# Tuning a minibinder against an AraC-like protein from Chitinophaga

The binder covers a surface of the Chitinophaga AraC-like protein built mostly from strands, where aromatic and aliphatic side chains lie among polar and charged ones. Two helices of the 73-residue minibinder rest against it.

Target sequence: MQENIELTVSCYTRAHLIQEHVTEDAYQIFQVVSGSGFVLLEKHLSFLAAGDLIFLKPGSRAVWSLSGGSILHYCKVQTLYFEQSPYIIKLFKQDPIFNFRVIISNLPRGQAATIGVLFQMIKDEVQGPHDDKKDAILIHLQMLLLLAHRVGHTSLEN

Starting binder: SSSLTPREKRRKRIMIRLFRRVYRDHKKQLDETKEELKRSGGEDAEELEHLIELIKEFMEAARDEIKELEAQL

The predicted pose of the binder on its target:
Amino acid sequence: MQENIELTVSCYTRAHLIQEHVTEDAYQIFQVVSGSGFVLLEKHLSFLAAGDLIFLKPGSRAVWSLSGGSILHYCKVQTLYFEQSPYIIKLFKQDPIFNFRVIISNLPRGQAATIGVLFQMIKDEVQGPHDDKKDAILIHLQMLLLLAHRVGHTSLEN
Amino acid sequence: SSSLTPREKRRKRIMIRLFRRVYRDHKKQLDETKEELKRSGGEDAEELEHLIELIKEFMEAARDEIKELEAQL
Repeated sequence: MQENIELTVSCYTRAHLIQEHVTEDAYQIFQVVSGSGFVLLEKHLSFLAAGDLIFLKPGSRAVWSLSGGSILHYCKVQTLYFEQSPYIIKLFKQDPIFNFRVIISNLPRGQAATIGVLFQMIKDEVQGPHDDKKDAILIHLQMLLLLAHRVGHTSLEN
Repeated sequence: SSSLTPREKRRKRIMIRLFRRVYRDHKKQLDETKEELKRSGGEDAEELEHLIELIKEFMEAARDEIKELEAQL
């Protein structure tokens, strides 16, 4: 089973950056670290602020319009690798938050910071030498999704 | 729409104002990008034309959101 994990931290230096993303064969998870803007998901326009989480299923198309200097955490995970976890399959197939290309907004500062650390831990494993990094990455992804699930249900109440 | 609470109506009006701002900001960006396309050589033309189409998508999405919200009021 092939593993294809890509974690990138990007800095956009233009005042208004518009980009198209099409996700094929991979799940994509973003966190706005700093900056602001908008994302267009299947004709629905949503506002973005620091801390916000964005989940894209395979085949989803997103168009981003970000302020200059915006920084995002980004994790791209091949479908076969992502779906080897029964817990992840349960969440993504059964939890409404993940079925509607959910943007989770207004994260408490502490939880947003914890999720940021999880992105960094995944990045470190991808770049690191450990034989068990595949399992470690999957553990961190499951924790990230668990935290997103908990926070996402709270933020839907606003 | 007559079943909406005052709080719900206020929220929808706030959202309409925000989407109108999105539309105006992207219209300005569209005009600037079209001027850039007129100045550019062939190398950048495809990228700028694609960008123009993306900006138009944002404008159309903002307009559609406004129409939907106004219909609910």

The target's strands present Ile18, Glu20, Phe38, Leu40, Leu45, Phe47, Arg61, Val63 and Ser65, with His16 and Lys43 in nearby loops. Below, mutations are always in the binder, and the partners a binder residue touches are always the target's. All structures and binding outcomes here are computed, and none is measured.

1. This round puts histidine in place of Phe19, which touches the target's Leu45 and Phe47 from the first helix. Is the mutation affinity-enhancing, affinity-reducing or neutral? Affinity-enhancing, by prediction, and it is carried forward. His19 keeps only the Phe47 contact, so the contacts do not explain the gain.

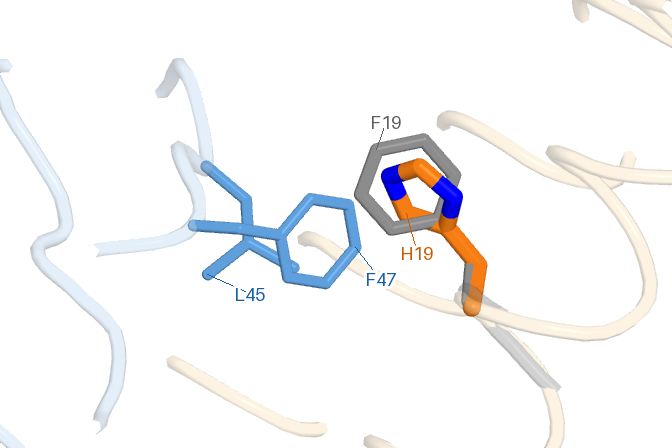
Histidine (orange) in place of Phe19 (gray), with the target's Leu45 and Phe47 (blue). In every panel, a dashed line is a polar contact in that particular model; the text counts only contacts that most of the models share.

2. Val22 touches Phe38, Leu45 and Phe47, while His26 meets Phe38 and hydrogen-bonds to Ser65. Which way does affinity move with phenylalanine in place of Val22 and methionine in place of His26? Upward, as modelled, and both mutations are kept. Phe22 lies against Phe38, Leu45 and Ser65, and Met26 reaches Ile18. Fuller nonpolar packing may be the reason, though this round cannot divide the credit.

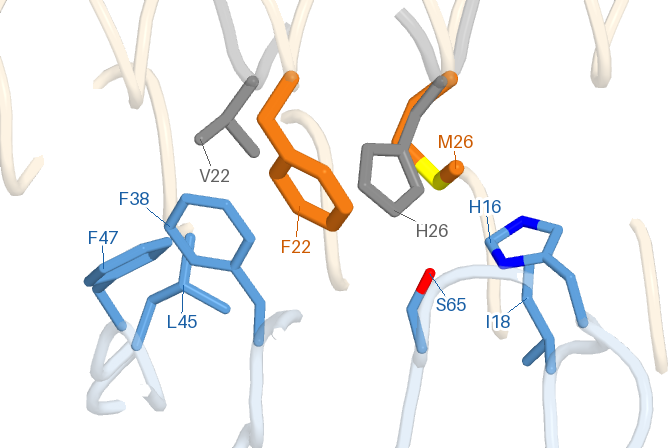
Phenylalanine and methionine in place of Val22 and His26, with target Ile18, Phe38, Leu45 and Ser65.

3. Leu18 rests on Phe47, and the second helix's Phe58 touches Ile18, Leu40, Leu45, Val63, Trp64 and Ser65. With histidine in place of each, would binding get stronger? No, it is predicted to weaken greatly. His18 still meets Phe47, but His58 keeps only Leu40 and Val63. A polar ring probably suits this greasy patch poorly, although either mutation could be responsible.

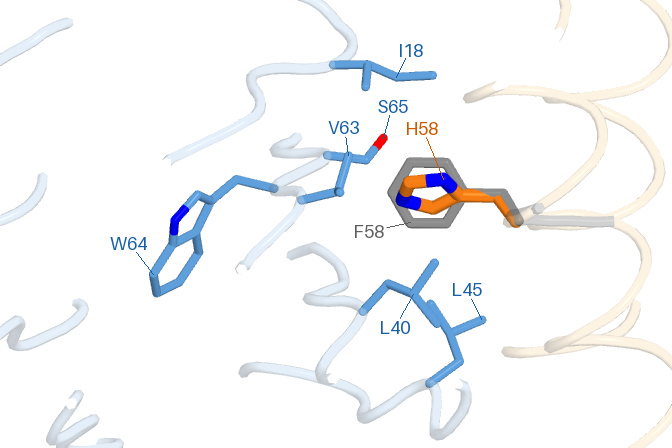
Histidine in place of Phe58, with target Ile18, Leu40, Leu45 and Val63.

4. Phe22 contacts Phe38, Leu45 and Ser65, and Leu54 contacts Ile18, Glu20 and Val63. Is a variant with isoleucine in place of Phe22 and phenylalanine in place of Leu54 better than the best design so far, worse or the same? Far worse, by prediction. Ile22 trades Ser65 for Phe47. Phe54 keeps the leucine's partners, but the binder's His50 loses its hydrogen bond to Glu20, perhaps through crowding.

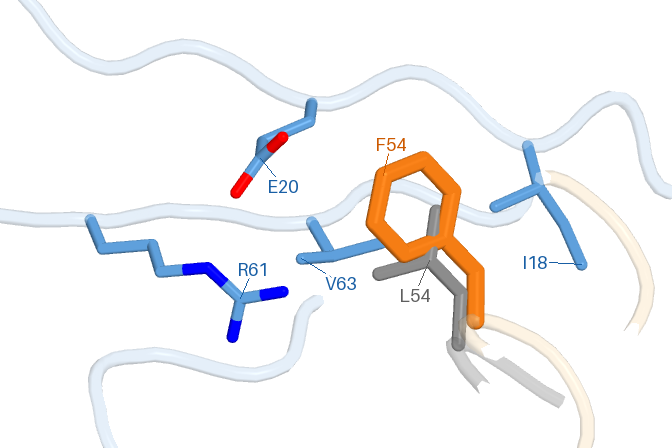
Phenylalanine in place of Leu54, with target Ile18, Glu20, Arg61 and Val63.

5. Phe22 lies against Phe38, Leu45 and Ser65, and His50 hydrogen-bonds to Glu20. Does binding get worse or better with methionine in place of Phe22 and phenylalanine in place of His50? Much worse, the prediction says. Met22 misses Ser65, and Phe50 only grazes Glu20, having no side-chain donor for that acid. Both losses may matter.

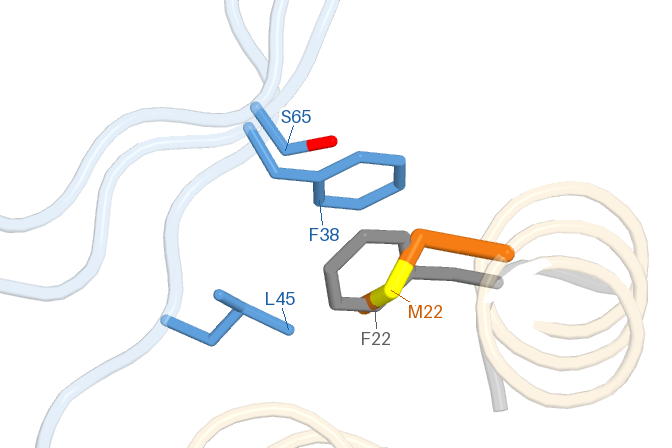
Methionine in place of Phe22, with target Phe38, Leu45 and Ser65.

6. Phe22 covers Phe38, Leu45 and Ser65, and Met26 touches Ile18. Do histidine in place of Phe22 and leucine in place of Met26 weaken or strengthen the grip? They weaken the predicted grip. His22 stays on Phe38 and hydrogen-bonds to Ser65 but leaves Leu45, while Leu26 scarcely reaches Ile18. The new bond apparently fails to repay the lost packing.

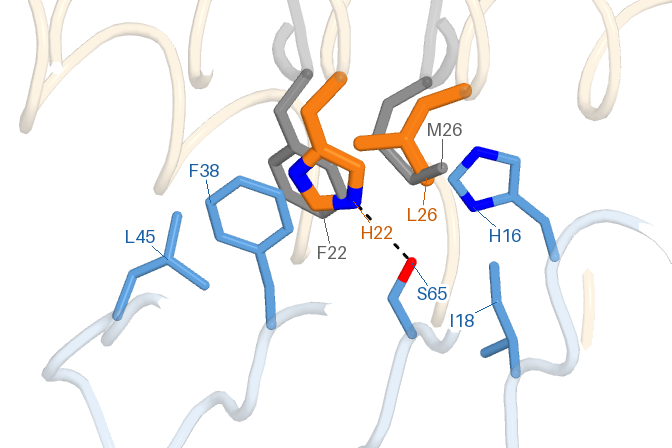
Histidine and leucine in place of Phe22 and Met26, with target Ile18, Phe38, Leu45 and Ser65.

7. Leu18 meets Phe47, and Leu54 sits among Ile18, Glu20 and Val63. How would you categorise valine in place of Leu18 together with phenylalanine in place of Leu54? Strongly affinity-reducing, as computed. Val18 adds Phe38, but the binder's Met26 leaves Ile18 and its His50 loses the bond to Glu20. Both losses also occur in round 4, suggesting that a ring at 54 disturbs its surroundings.

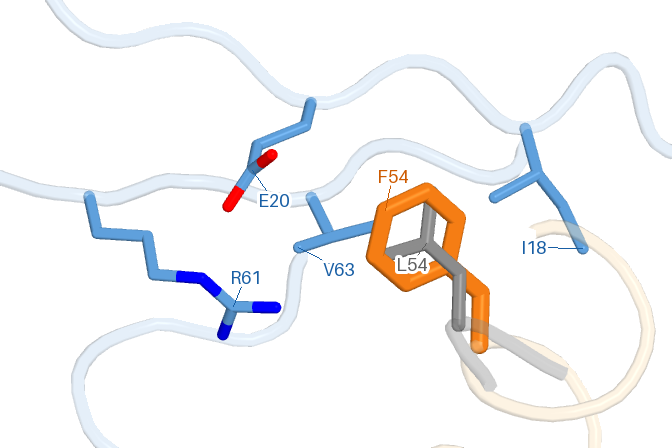
Phenylalanine in place of Leu54, beside target Ile18, Glu20 and Val63.

8. Where does affinity go with valine back in place of Phe22, the ring on Phe38, Leu45 and Ser65? Downward, by prediction. Val22 touches Phe38, Leu45 and Phe47 but misses Ser65. Since Met26 stays, this reversal shows that Phe22 itself contributes, plausibly by filling space that valine cannot.

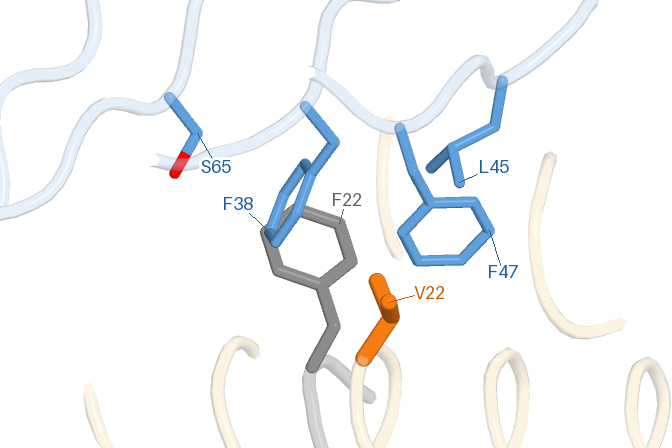
Valine in place of Phe22, with target Phe38, Leu45, Phe47 and Ser65.

9. Tyrosine in place of Phe22 adds a hydroxyl to the ring that meets Phe38, Leu45 and Ser65. Would binding get stronger? No, modelled binding weakens sharply. Tyr22 hydrogen-bonds to Ser65, but the binder's Met26 and Ile55 lose Ile18, and its Phe58 loses Trp64. Making room for the hydroxyl seems to unsettle packing elsewhere.

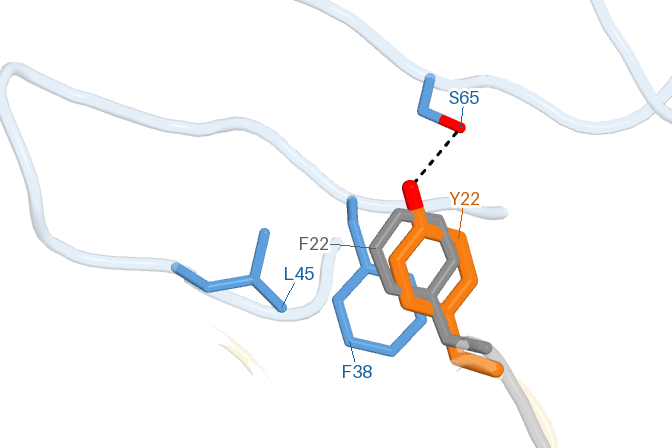
Tyrosine in place of Phe22, with target Phe38, Leu45 and Ser65.

10. Ala61, on the second helix, only brushes Leu40, Lys43 and Leu45. Is valine in place of Ala61 better, worse or the same for binding? Far worse, as predicted here. Val61 makes fuller contact with Leu40 and Leu45, so the contacts alone do not explain it. Its branched side chain may fit awkwardly, and valine favors a helix less than alanine does.

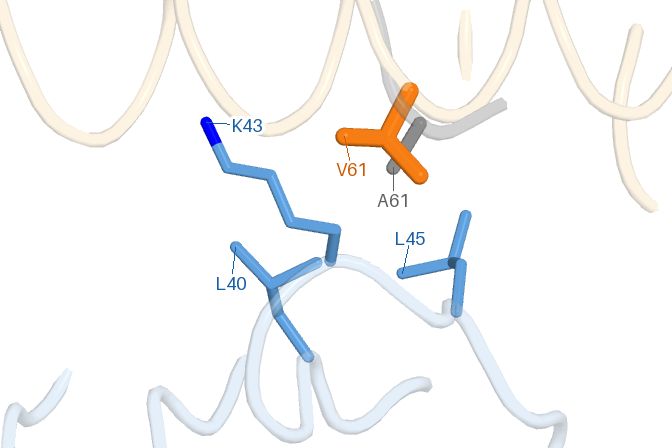
Valine in place of Ala61, with target Leu40, Lys43 and Leu45.

11. Met15 leans on Phe47, and Phe22 on Phe38, Leu45 and Ser65. Does binding get worse or better with tyrosine in place of Met15 and glutamine in place of Phe22? Much worse is the expectation. Tyr15 only skims Phe47 and Asn106, while Gln22 keeps Phe38 and hydrogen-bonds to Ser65 but gives up Leu45. Thinner hydrophobic cover is a likely cause.

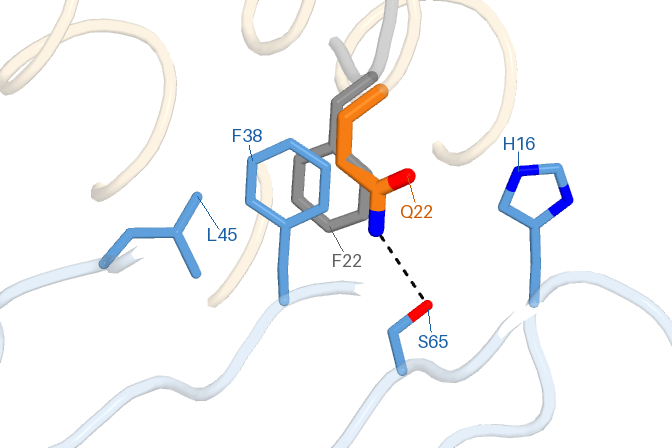
Glutamine in place of Phe22, with target Phe38, Leu45 and Ser65.

12. Ile55 touches the target's Ile18. Does glutamate in place of Ile55 weaken or strengthen the grip? Neither, as the computed grip is essentially unchanged, and Ile55 stays. Glu55 still touches Ile18, perhaps using its carbon stem while its charge faces water.

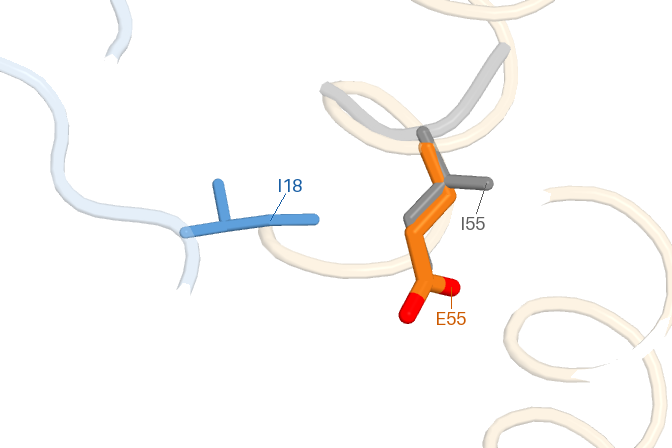
Glutamate in place of Ile55, with target Ile18.

13. Tryptophan in place of Phe22 enlarges the ring that sits against Phe38, Leu45 and Ser65. Is that affinity-enhancing, affinity-reducing or neutral? Heavily affinity-reducing, by prediction. The binder cannot be placed reliably on the target, so its new contacts are unknown. The double ring may simply be too large.

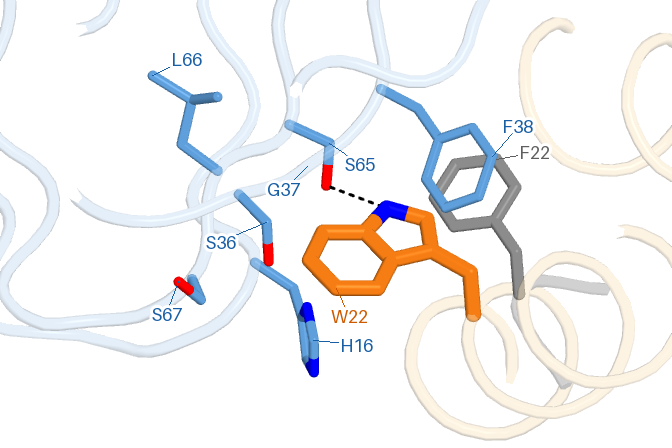
Tryptophan in place of Phe22, with target His16, Phe38 and Ser65.

14. Leu54 contacts Ile18, Glu20 and Val63, and Glu57 forms a salt bridge with Arg61. Which way does affinity move with alanine in place of Leu54 and aspartate in place of Glu57? Steeply downward, as modelled. Ala54 hardly reaches even Val63, and Asp57 pairs with Lys43 instead. A gap in the packing, the switched salt bridge or both could be to blame.

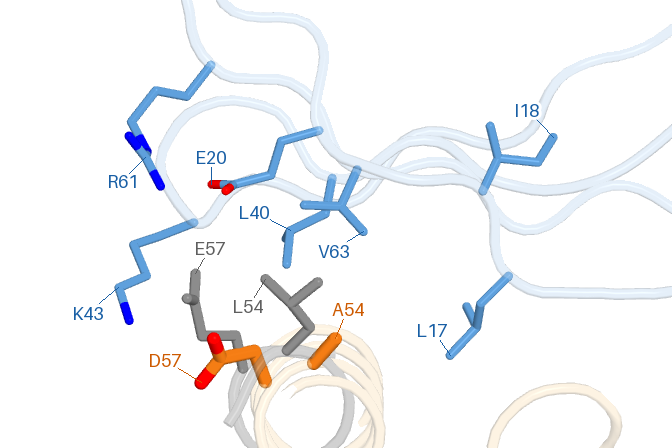
Alanine and aspartate in place of Leu54 and Glu57, with target Ile18, Lys43, Arg61 and Val63.

15. Gln29 lightly touches Ile18, and Ala61 grazes Leu40, Lys43 and Leu45. If the binder carried tyrosine in place of each, would it bind more strongly? No, it is expected to bind far more weakly. No trustworthy bound arrangement emerges. Excess bulk at 61 would agree with round 10, but Tyr29 may contribute too.

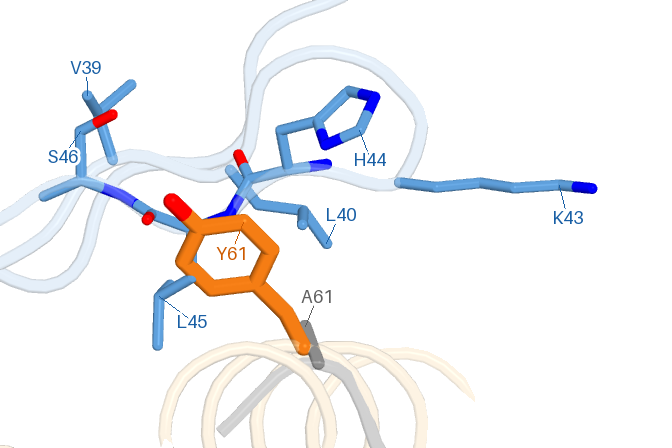
Tyrosine in place of Ala61, laid onto the earlier design's pose, with target Leu40, Lys43 and Leu45.

16. Phe58 spans Ile18, Leu40, Leu45, Val63, Trp64 and Ser65. With glycine in place of Phe58, is the binder better than the best design so far, worse or the same? Far worse, by prediction, and its position on the target becomes uncertain. Glycine probably leaves a hollow in the interface and may loosen the helix.

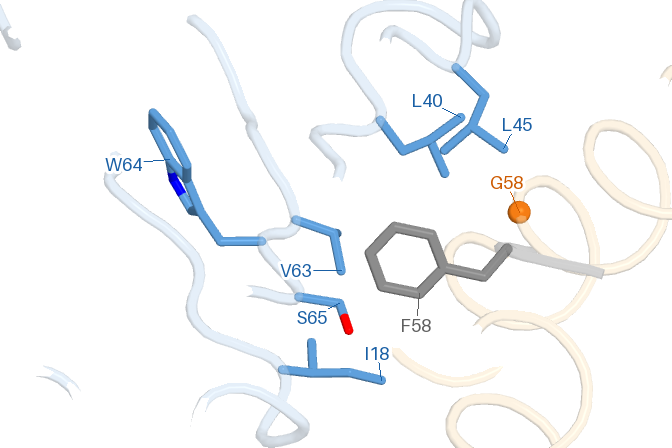
Glycine in place of Phe58, with target Ile18, Leu40, Leu45 and Val63.

17. Phe58 covers that same broad patch, while the binder's Glu65 just brushes Leu45. Does binding get worse or better with leucine in place of Phe58 and lysine in place of Glu65? Better, the prediction says, and both are carried forward. Leu58 touches Ile18, Leu40 and Val63, the binder's Glu57 and Ala61 settle against Leu40, and Lys65 remains marginal. Leucine may allow a closer fit while staying hydrophobic, but the charge reversal could also help.

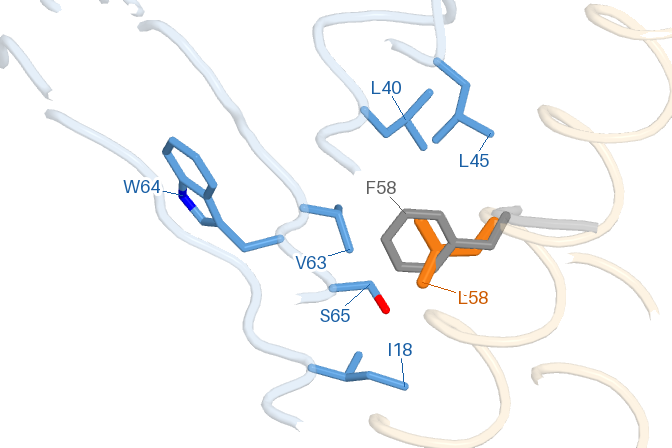
Leucine in place of Phe58, with target Ile18, Leu40, Leu45 and Val63.

18. His19 now rests on Phe38, and Ala61 on Leu40. Do phenylalanine in place of His19 and glycine in place of Ala61 weaken or strengthen the grip? Neither, as the predicted grip is about the same, and the pair is not kept. Phe19 reaches Phe38, Leu45 and Ser46, while Gly61 only skims the target and the binder's Glu57 and Leu58 lose Leu40. Gains and losses may cancel.

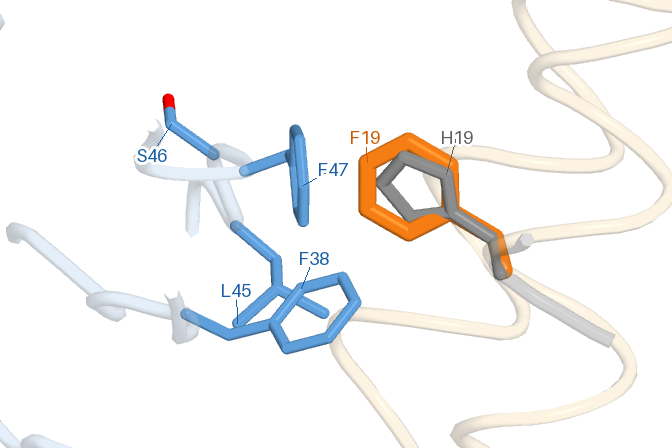
Phenylalanine in place of His19, with target Phe38, Leu45, Ser46 and Phe47.

19. Glu57 pairs with Arg61 and, like Ala61, touches Leu40. How would you categorise tryptophan in place of Glu57 together with valine in place of Ala61? Strongly affinity-reducing, as computed. Trp57 lies on Leu40, Arg61 and Val63 but cannot form the salt bridge, and Val61 stays on Leu40. Valine alone is damaging in round 10, so the tryptophan's share is unclear.

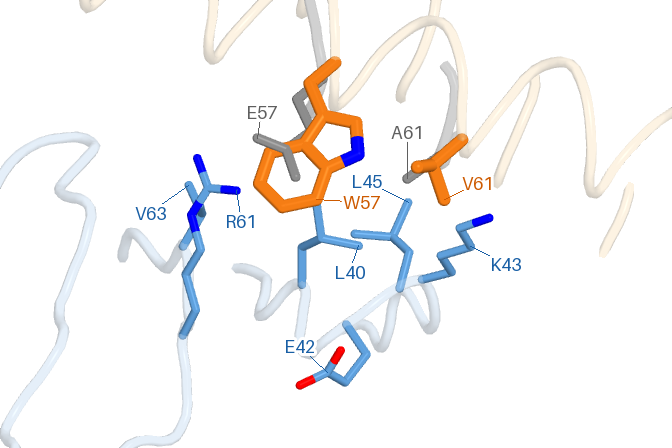
Tryptophan and valine in place of Glu57 and Ala61, with target Leu40, Arg61 and Val63.

The best design overall comes from round 17 and carries His19, Phe22, Met26, Leu58 and Lys65. It is predicted to bind far better than the starting binder, with a confidently modelled interface.

Final binder: SSSLTPREKRRKRIMIRLHRRFYRDMKKQLDETKEELKRSGGEDAEELEHLIELIKELMEAARDKIKELEAQL

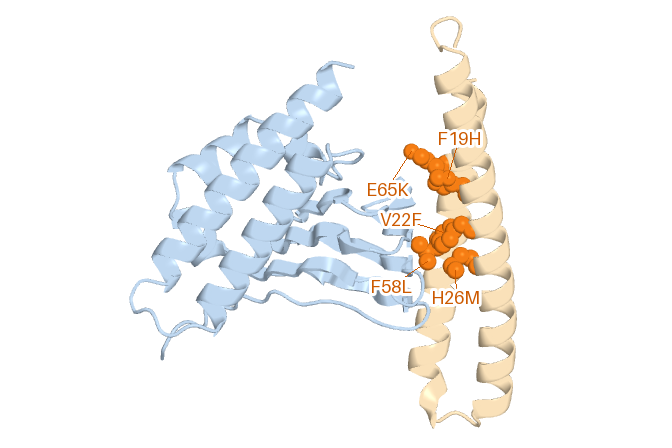
The whole final complex, with the target pale blue, the binder pale orange and the side chains that differ from the start as orange spheres.

The predictions favor a binder that covers this target's hydrophobic strands with closely sized side chains. On the first helix, the clearest preference is phenylalanine at 22, against the target's Phe38, Leu45 and Ser65. Valine, tyrosine and tryptophan each do worse there, and no variant that hydrogen-bonds from 22 to Ser65 comes out ahead. Around it, Met15 and Leu18 cover Phe47, His19 meets Phe38, and Met26 reaches Ile18.

On the second helix, the predictions favor leucine at 54 and a substantial hydrophobic residue at 58 (leucine in the best design), together covering the target's Ile18, Leu40 and Val63. They favor a small residue at 61, while 55 tolerates glutamate. The best design also keeps His50 paired with Glu20 and Glu57 with Arg61, though neither is tested alone. The changes to avoid are those that accompany predicted losses: replacing Phe22, enlarging or shortening Leu54, putting glycine or histidine at 58, and adding bulk at 61.